# Design review: a minibinder against Sulfitobacter glycerol-3-phosphate cytidylyltransferase

Target sequence: MQPSRKPRVVLTYGTFDLFHHGHVNLLRRLADLGTELIVGCSTDAFNQIKGKQCVMSYEQRRTILESCRYVDRVIPEDTWEQKRCDIVNYNVSTFAMGDDWTGKFDDLQDIAQVLYLPRTPEVSTTELRAQIGDRERRAMGR

Starting binder, 83 residues: QPKIPPTPEVLKKIRRGIEKDFEEHVKELIKKYEKKNGGKLTEEEKEEIREKERKRVRKLYRKVDEKRGYTEEQIEFFLSALE

This is the structural model for those sequences.
């Protein structure tokens, strides 16, 4: 007889630009927290509001995330206020983020469990962007 | 898109969240300008940046909130968080 398991929806948010194995490791750990992982992926419009530029479009980032075996659903992240609404509307049990966000979402504890997970230290989108910029400067300086 | 319950308590929590996120956004923008320019900004310069950013964000944010199906009254309440 299989044990009964209560549904446990996990929600996270991120940009996931230049998708890499550090993203995969984070998403795997997030998926292990529950029975369904929902990822809120920042839209290009919301990144414009935040003053953030991505190498990849929202549609490209969404397509990659939807192909990741640990991700059950991708939803757009369009606004700052959305997180509270999404937790309620998707019956989220656990809201989890990487630990560089520690403390930033503690006000959501009234409606969900809030967790902060360690990051993979070897890779970041920021470092990848810097490496690309350095190569372009070296090529121009030749 | 899922709709949220429209209780006054929920709306106030949403507005407070927007306020916090916007203030953090402006703080980070100011740090970025100070790093790029190599010096501290005056309080007057910071307020000018905040006001310009408020107008820009308000315009973009309204379009996004309209797409999500909030009423005009709800949108104006949320945008008041940007002051």
């Amino acid at each position: 007889m299989q044990p009964s398991r209560k549904p446990r929806v996990v929600l996270t948010y991120g940009t996931f630009d230049l998708f890499h194995h550090g993203h995969v490791n984070l998403l795997r750990r997030l998926a292990d927290l529950g029975t369904e992982l929902i990822v809120g992926c920042s839209t290009d419009a919301f990144n414009q509001i935040k003053g953030k530029q991505c190498v990849m479009s929202y549609e490209q980032r969404r397509t990659i995330l939807e192909s990741c075996r640990y991700v059950d659903r991708v939803i757009p992240e369009d606004t700052w206020e959305q997180k509270r609404c999404d937790i309620v509307n998707y019956n989220v049990s656990t809201f989890a983020m990487g630990d560089d966000w520690t403390g930033k979402f503690d006000d959501l504890q009234d409606i969900a469990q809030v967790l902060y997970l360690p990051r993979t230290p070897e890779v970041s989108t920021t470092e990848l962007r810097a490496q690309i910029g350095d190569r372009e400067r070296r090529a121009m300086g030749r | 898109q899922p709709k949220i319950p429209p209780t006054p308590e929920v709306l106030k929590k949403i507005r407070r969240g927007i306020e916090k996120d916007f203030e953090e956004h402006v703080k980070e923008l100011i740090k970025k300008y100070e790093k790029k320019n190599g010096g501290k900004l005056t309080e007057e310069e910071k307020e000018e940046i905040r006001e310009k950013e408020r107008k820009r964000v308000r315009k973009l944010y309204r379009k996004v909130d309209e797409k999500r199906g909030y009423t005009e009254e709800q949108i104006e309440f949320f945008l008041s968080a940007l002051e």

The site on this cytidylyltransferase spans three stretches of its chain. The first includes helical Ala45, Phe46, Gln48, Ile49 and Lys50. The second runs from a loop bearing Asp78, Thr79 and Trp80 into a helix bearing Glu81, Gln82, Arg84, Cys85, Val88 and Asn89. The third supplies Lys104, Asp107 and Asp110.

All structures and outcomes here are computed rather than measured, with each substitution's effect inferred from how a predicted interface scores. Each step alters the current lead, initially the starting design, which has no reliable placement on the target.

## The binder's helices and N-terminal loop

Step 1 makes K13Y in helix 1, where Lys13 has no assignable contacts. The variant is inferior by the score and is dropped. Its placement is also uncertain, so no contact explains the result.

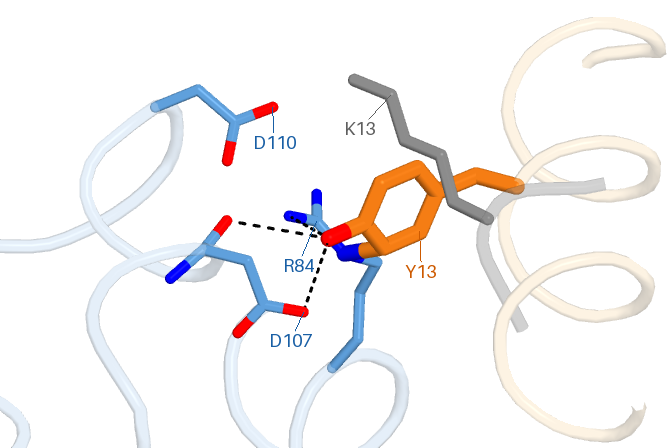
K13Y near target Arg84, Asp107 and Asp110, with the old side chain gray, the new one orange and target residues blue. Here and below, any dashes link polar atoms that lie close in one sampled model; the text follows the consensus of the predictions, so the two can differ.

In step 2, R56Q replaces a helix 2 arginine whose partners are likewise unknown. The change is predicted to destabilize the complex, and Arg56 stays. Glutamine is shorter and uncharged, but with the binding mode still unresolved, neither property can be blamed.

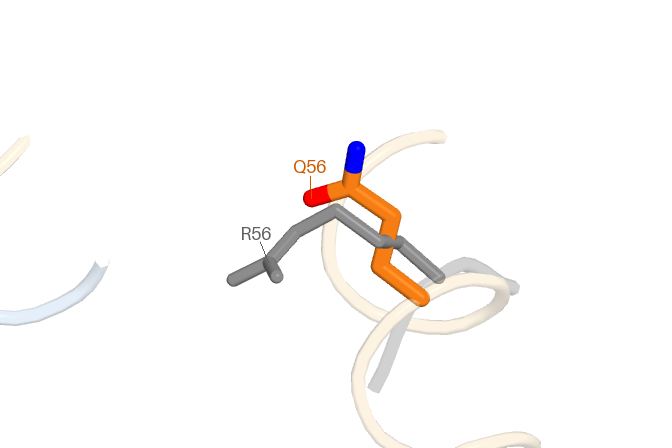
R56Q, with the old binder superimposed on the new pose and no target residue near enough to draw.

Step 3, L60T, exchanges a helix 2 leucine, with no defined contacts yet, for a smaller polar residue. It scores as inferior and is set aside. The binder remains unsettled; threonine's modest helix propensity is one possible cause of the decline.

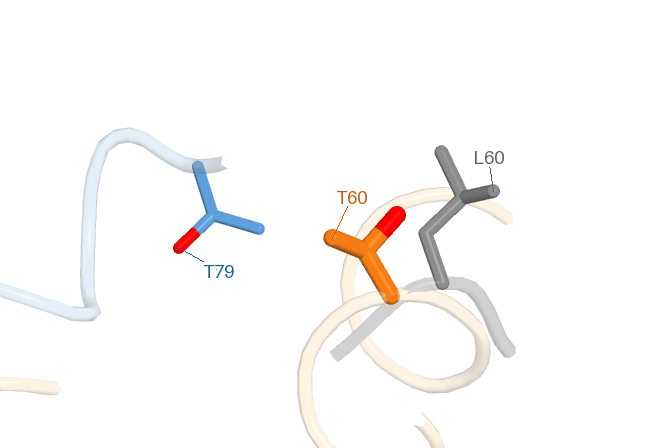
L60T beside target Thr79, with the old binder superimposed on the new pose.

Step 4 brings I4V to the N-terminal loop, where the partners of Ile4 are undetermined. The modelled interface deteriorates, so isoleucine remains. No dependable structure shows why losing one carbon matters.

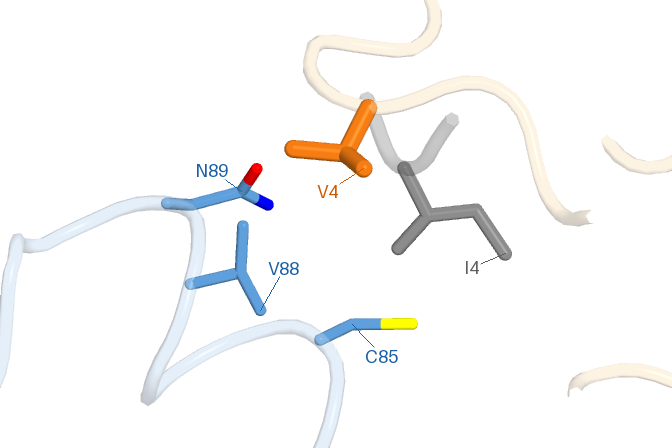
I4V with target Cys85, Val88 and Asn89.

Step 5 makes P5K at the neighbouring loop proline, also without known contacts. The score is essentially unchanged, and the starting design remains the current lead. The lysine finds no consistent partner on the target, which may explain the indifference.

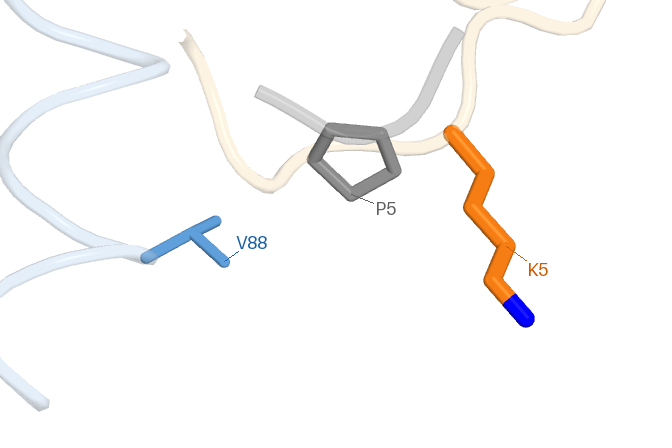
P5K near target Val88.

## Helix 1 against target Trp80 to Cys85

Step 6 is I14L, replacing a helix 1 isoleucine whose contacts cannot be assigned. The modelled interface improves greatly, and the variant becomes the current lead. The binder now has a defined placement, with Leu14 resting against target Glu81, Arg84 and Cys85. Leucine is the same size as isoleucine but branches farther from the backbone. That probably suits both the binder's helix and the surface formed by the cysteine and the aliphatic stems of the two charged residues.

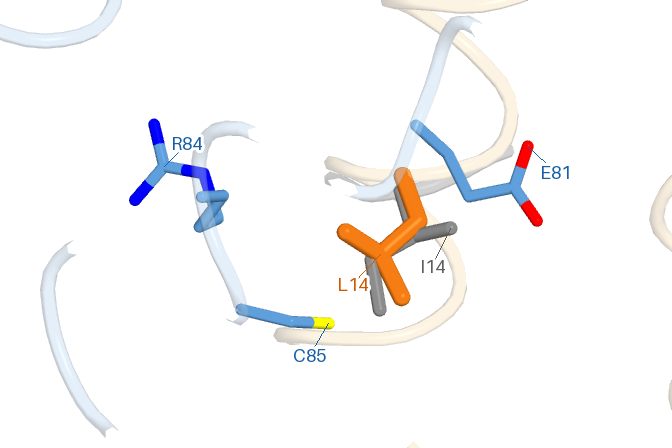
I14L with target Glu81, Arg84 and Cys85.

In step 7, D21G removes a helix 1 side chain that lies against target Trp80. This is predicted to stabilize the complex, and the current lead becomes I14L/D21G. Gly21 only grazes the tryptophan. Elsewhere, binder Arg68 gains a hydrogen bond to target Gln82 and loses a salt bridge to target Asp86, while binder Tyr61 and Val64 lose their packing with target Glu81 and Ile49, respectively. Glycine usually costs helix stability, so the gain may come from making room for the bulky indole ring.

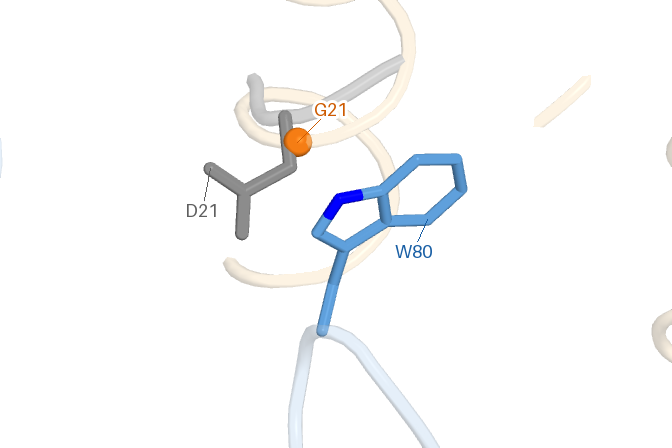
D21G beside target Trp80.

## Helix 2 against target Ile49 and the Trp80 loop

Step 8 makes Y61E. Binder Tyr61 contacts target Ile49, Thr79 and Trp80, and hydrogen-bonds to the Trp80 backbone and to Glu81. The variant is far inferior by the score and is discarded. Glu61 keeps none of these interactions and puts a negative charge near target Glu81. Lost packing and repulsion probably outweigh a new hydrogen bond from binder Lys20 to the backbone of target Lys104.

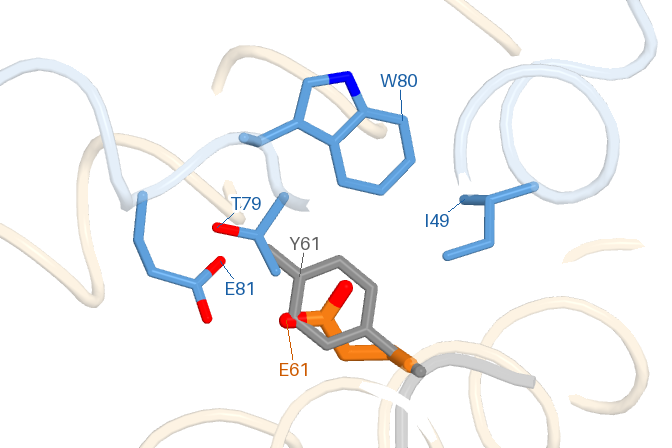
Y61E with target Ile49, Thr79, Trp80 and Glu81.

Step 9, E53K, reverses the charge of a helix 2 glutamate that has no persistent contact with the target. The modelled interface deteriorates sharply, and Glu53 is retained. The variant can no longer be placed reliably. Direct contacts do not explain this, though a positive charge in the vicinity of target Lys50 could be unfavorable.

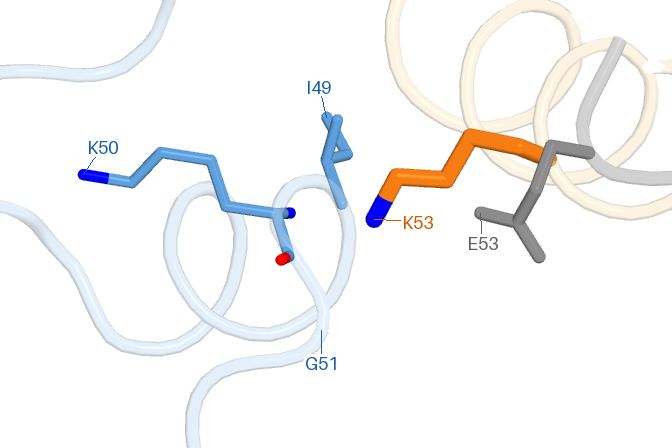
E53K superimposed on the earlier design's pose, with target Ile49, Lys50 and Gly51.

Step 10 makes Y61H, at the tyrosine that spans target Ile49, Thr79, Trp80 and Glu81. Histidine is predicted to destabilize the complex severely and is not kept. It still touches target Trp80 and hydrogen-bonds to Glu81, but the backbone bond and the other packing disappear, as does the bond from binder Arg68 to target Gln82. The smaller ring apparently cannot reach all of tyrosine's partners.

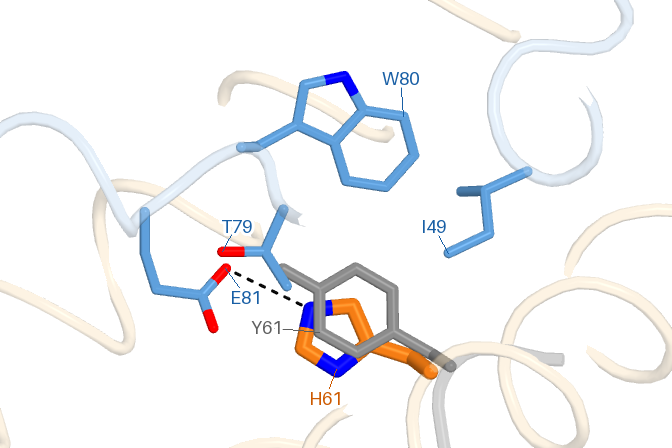
Y61H with target Ile49, Thr79, Trp80 and Glu81.

In step 11, L60A shortens a leucine that now sits against target Gln48 and Ile49. By the score the result is much inferior, leaving the current lead unchanged. Ala60 reaches only Ile49, although binder Tyr61 regains its packing with target Glu81. A methyl group likely covers too little of this surface.

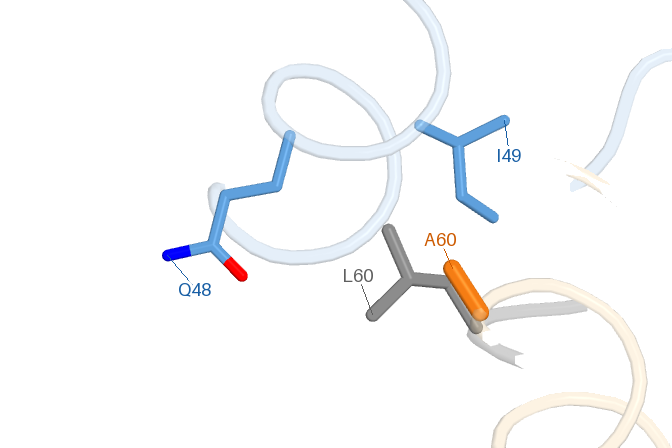
L60A with target Gln48 and Ile49.

## The helix 1 contact face

Step 12, L14E, puts an acid in place of the leucine lying on target Glu81, Arg84 and Cys85. A large destabilization is predicted, so Leu14 stays. Glu14 touches only Glu81 and forms no salt bridge with Arg84, and binder Arg68 loses its hydrogen bond to target Gln82. Despite its charged residues, this patch seems to act as a nonpolar packing surface.

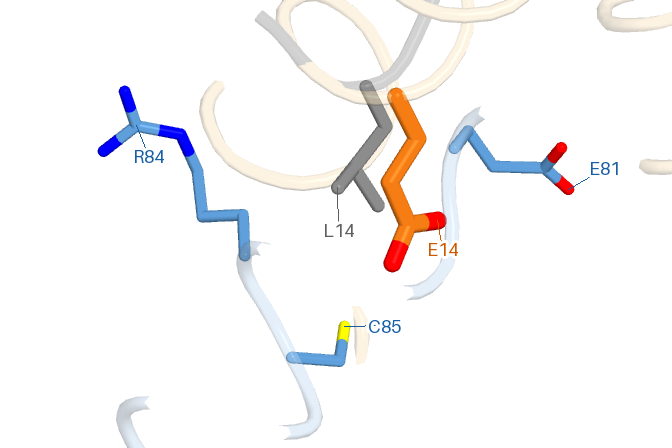
L14E with target Glu81, Arg84 and Cys85.

Step 13 makes G21A, adding a methyl group where glycine just brushes target Trp80. The modelled interface deteriorates, and glycine is kept. Ala21 packs against the tryptophan, and binder Tyr61 and Val64 recover their packing with target Glu81 and Ile49. Aspartate gives these same contacts and also trails glycine, suggesting that the obstacle is having a side chain here, even an uncharged one.

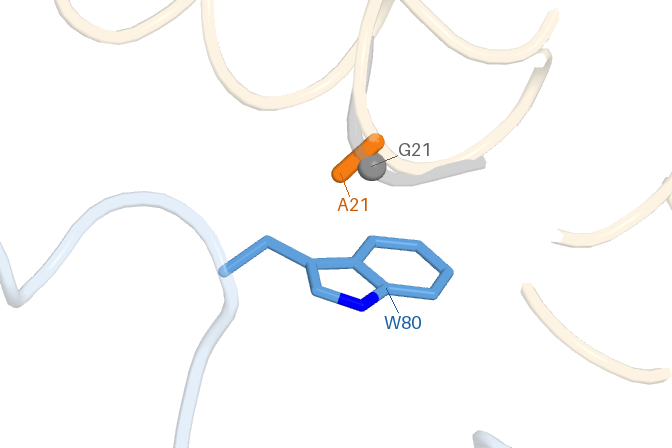
G21A beside target Trp80.

## Helix 2 around target Gln48 and Asp78

Step 14 is R68T. Binder Arg68 forms a salt bridge with target Asp78, and both leans on and hydrogen-bonds to target Gln82. Threonine is far inferior by the score and is rejected. The binder loses its defined placement, plausibly because a short, neutral side chain cannot bridge these polar partners.

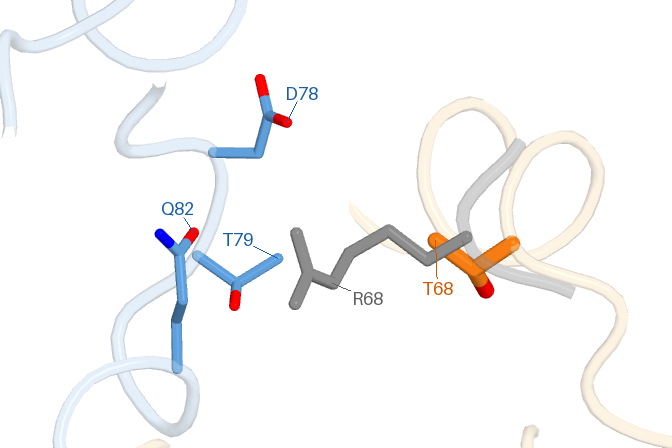
R68T superimposed on the earlier design's pose, with target Asp78, Thr79 and Gln82.

In step 15, R56F replaces the arginine that hydrogen-bonds to the backbone of target Gln48 and Ile49. It is predicted to destabilize the complex strongly, and the current lead stands. No trustworthy binding mode remains. Phenylalanine cannot donate hydrogen bonds to backbone carbonyls, and the earlier glutamine result suggests that reach or charge matters too.

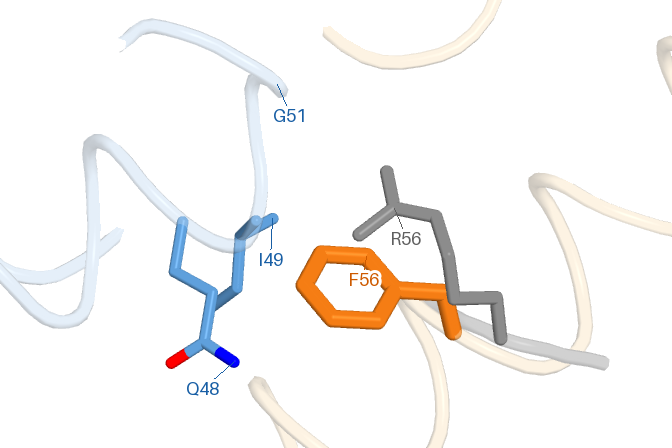
R56F superimposed on the earlier design's pose, with target Gln48, Ile49 and Gly51.

Step 16, L60Y, puts an aromatic ring in place of the leucine touching target Gln48 and Ile49. The variant is superior by the score and becomes the current lead. Tyr60 lies against target Ala45, Phe46, Ile49 and Asp78, and hydrogen-bonds to the Asp78 backbone. Wider coverage with a polar anchor is the likely benefit, consistent with the poorer results for the smaller alanine and threonine.

Its neighbours adjust as well. Binder Arg56 adds packing with target Ile49, binder Tyr61 trades packing with target Ile49 for Glu81, and binder Val64 leaves target Asp78. Binder Arg68 gains a hydrogen bond to target Thr79 while giving up its packing with Gln82.

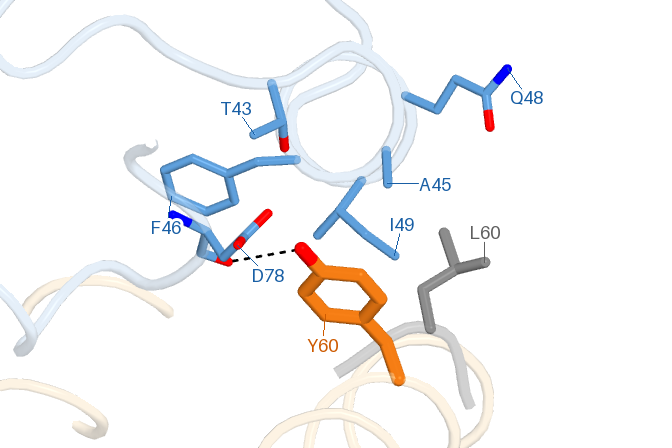
L60Y with target Thr43, Ala45, Phe46, Gln48, Ile49 and Asp78.

## The whole interface

The best design overall is I14L/D21G/L60Y. It is far superior to the start by the score, and its interface is predicted with confidence.

Final sequence: QPKIPPTPEVLKKLRRGIEKGFEEHVKELIKKYEKKNGGKLTEEEKEEIREKERKRVRKYYRKVDEKRGYTEEQIEFFLSALE

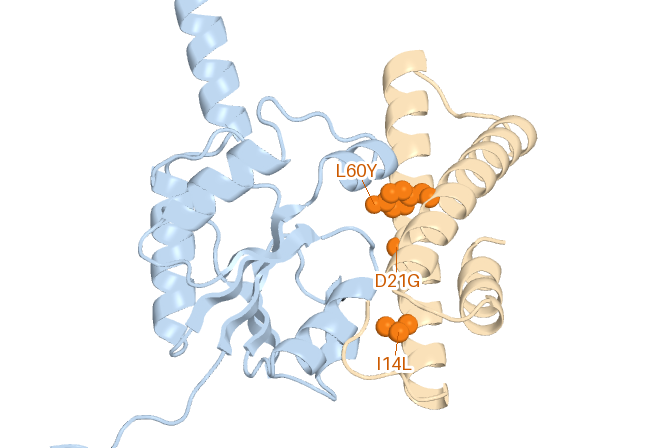
The final complex, with the target pale blue, the binder pale orange and the side chains that differ from the start as orange spheres.

On binder helix 1, the predictions favor leucine at position 14, against target Glu81, Arg84 and Cys85, and glycine at 21, beside target Trp80. Binder Phe22, His25 and Val57 also contact that tryptophan, though their contributions are untested.

On helix 2, they favor tyrosines at 60 and 61, each combining broad packing with a hydrogen bond to the target's backbone. Long, positively charged hydrogen-bond donors flank the pair: binder Arg56 meets the backbone of target Gln48 and Ile49, while binder Arg68 bonds to target Thr79 and Gln82 and, in the final model, forms a salt bridge with Glu81.

The predictions argue against acids at binder positions 14 and 61, even a small side chain at 21, smaller residues at 60 or 61, and neutral replacements for either arginine. They also favor keeping binder Ile4, Lys13 and Glu53, each on the evidence of a single substitution. In the final model Ile4 touches target Val88 and Lys13 pairs with target Asp110, whereas Glu53 appears to matter without any lasting contact.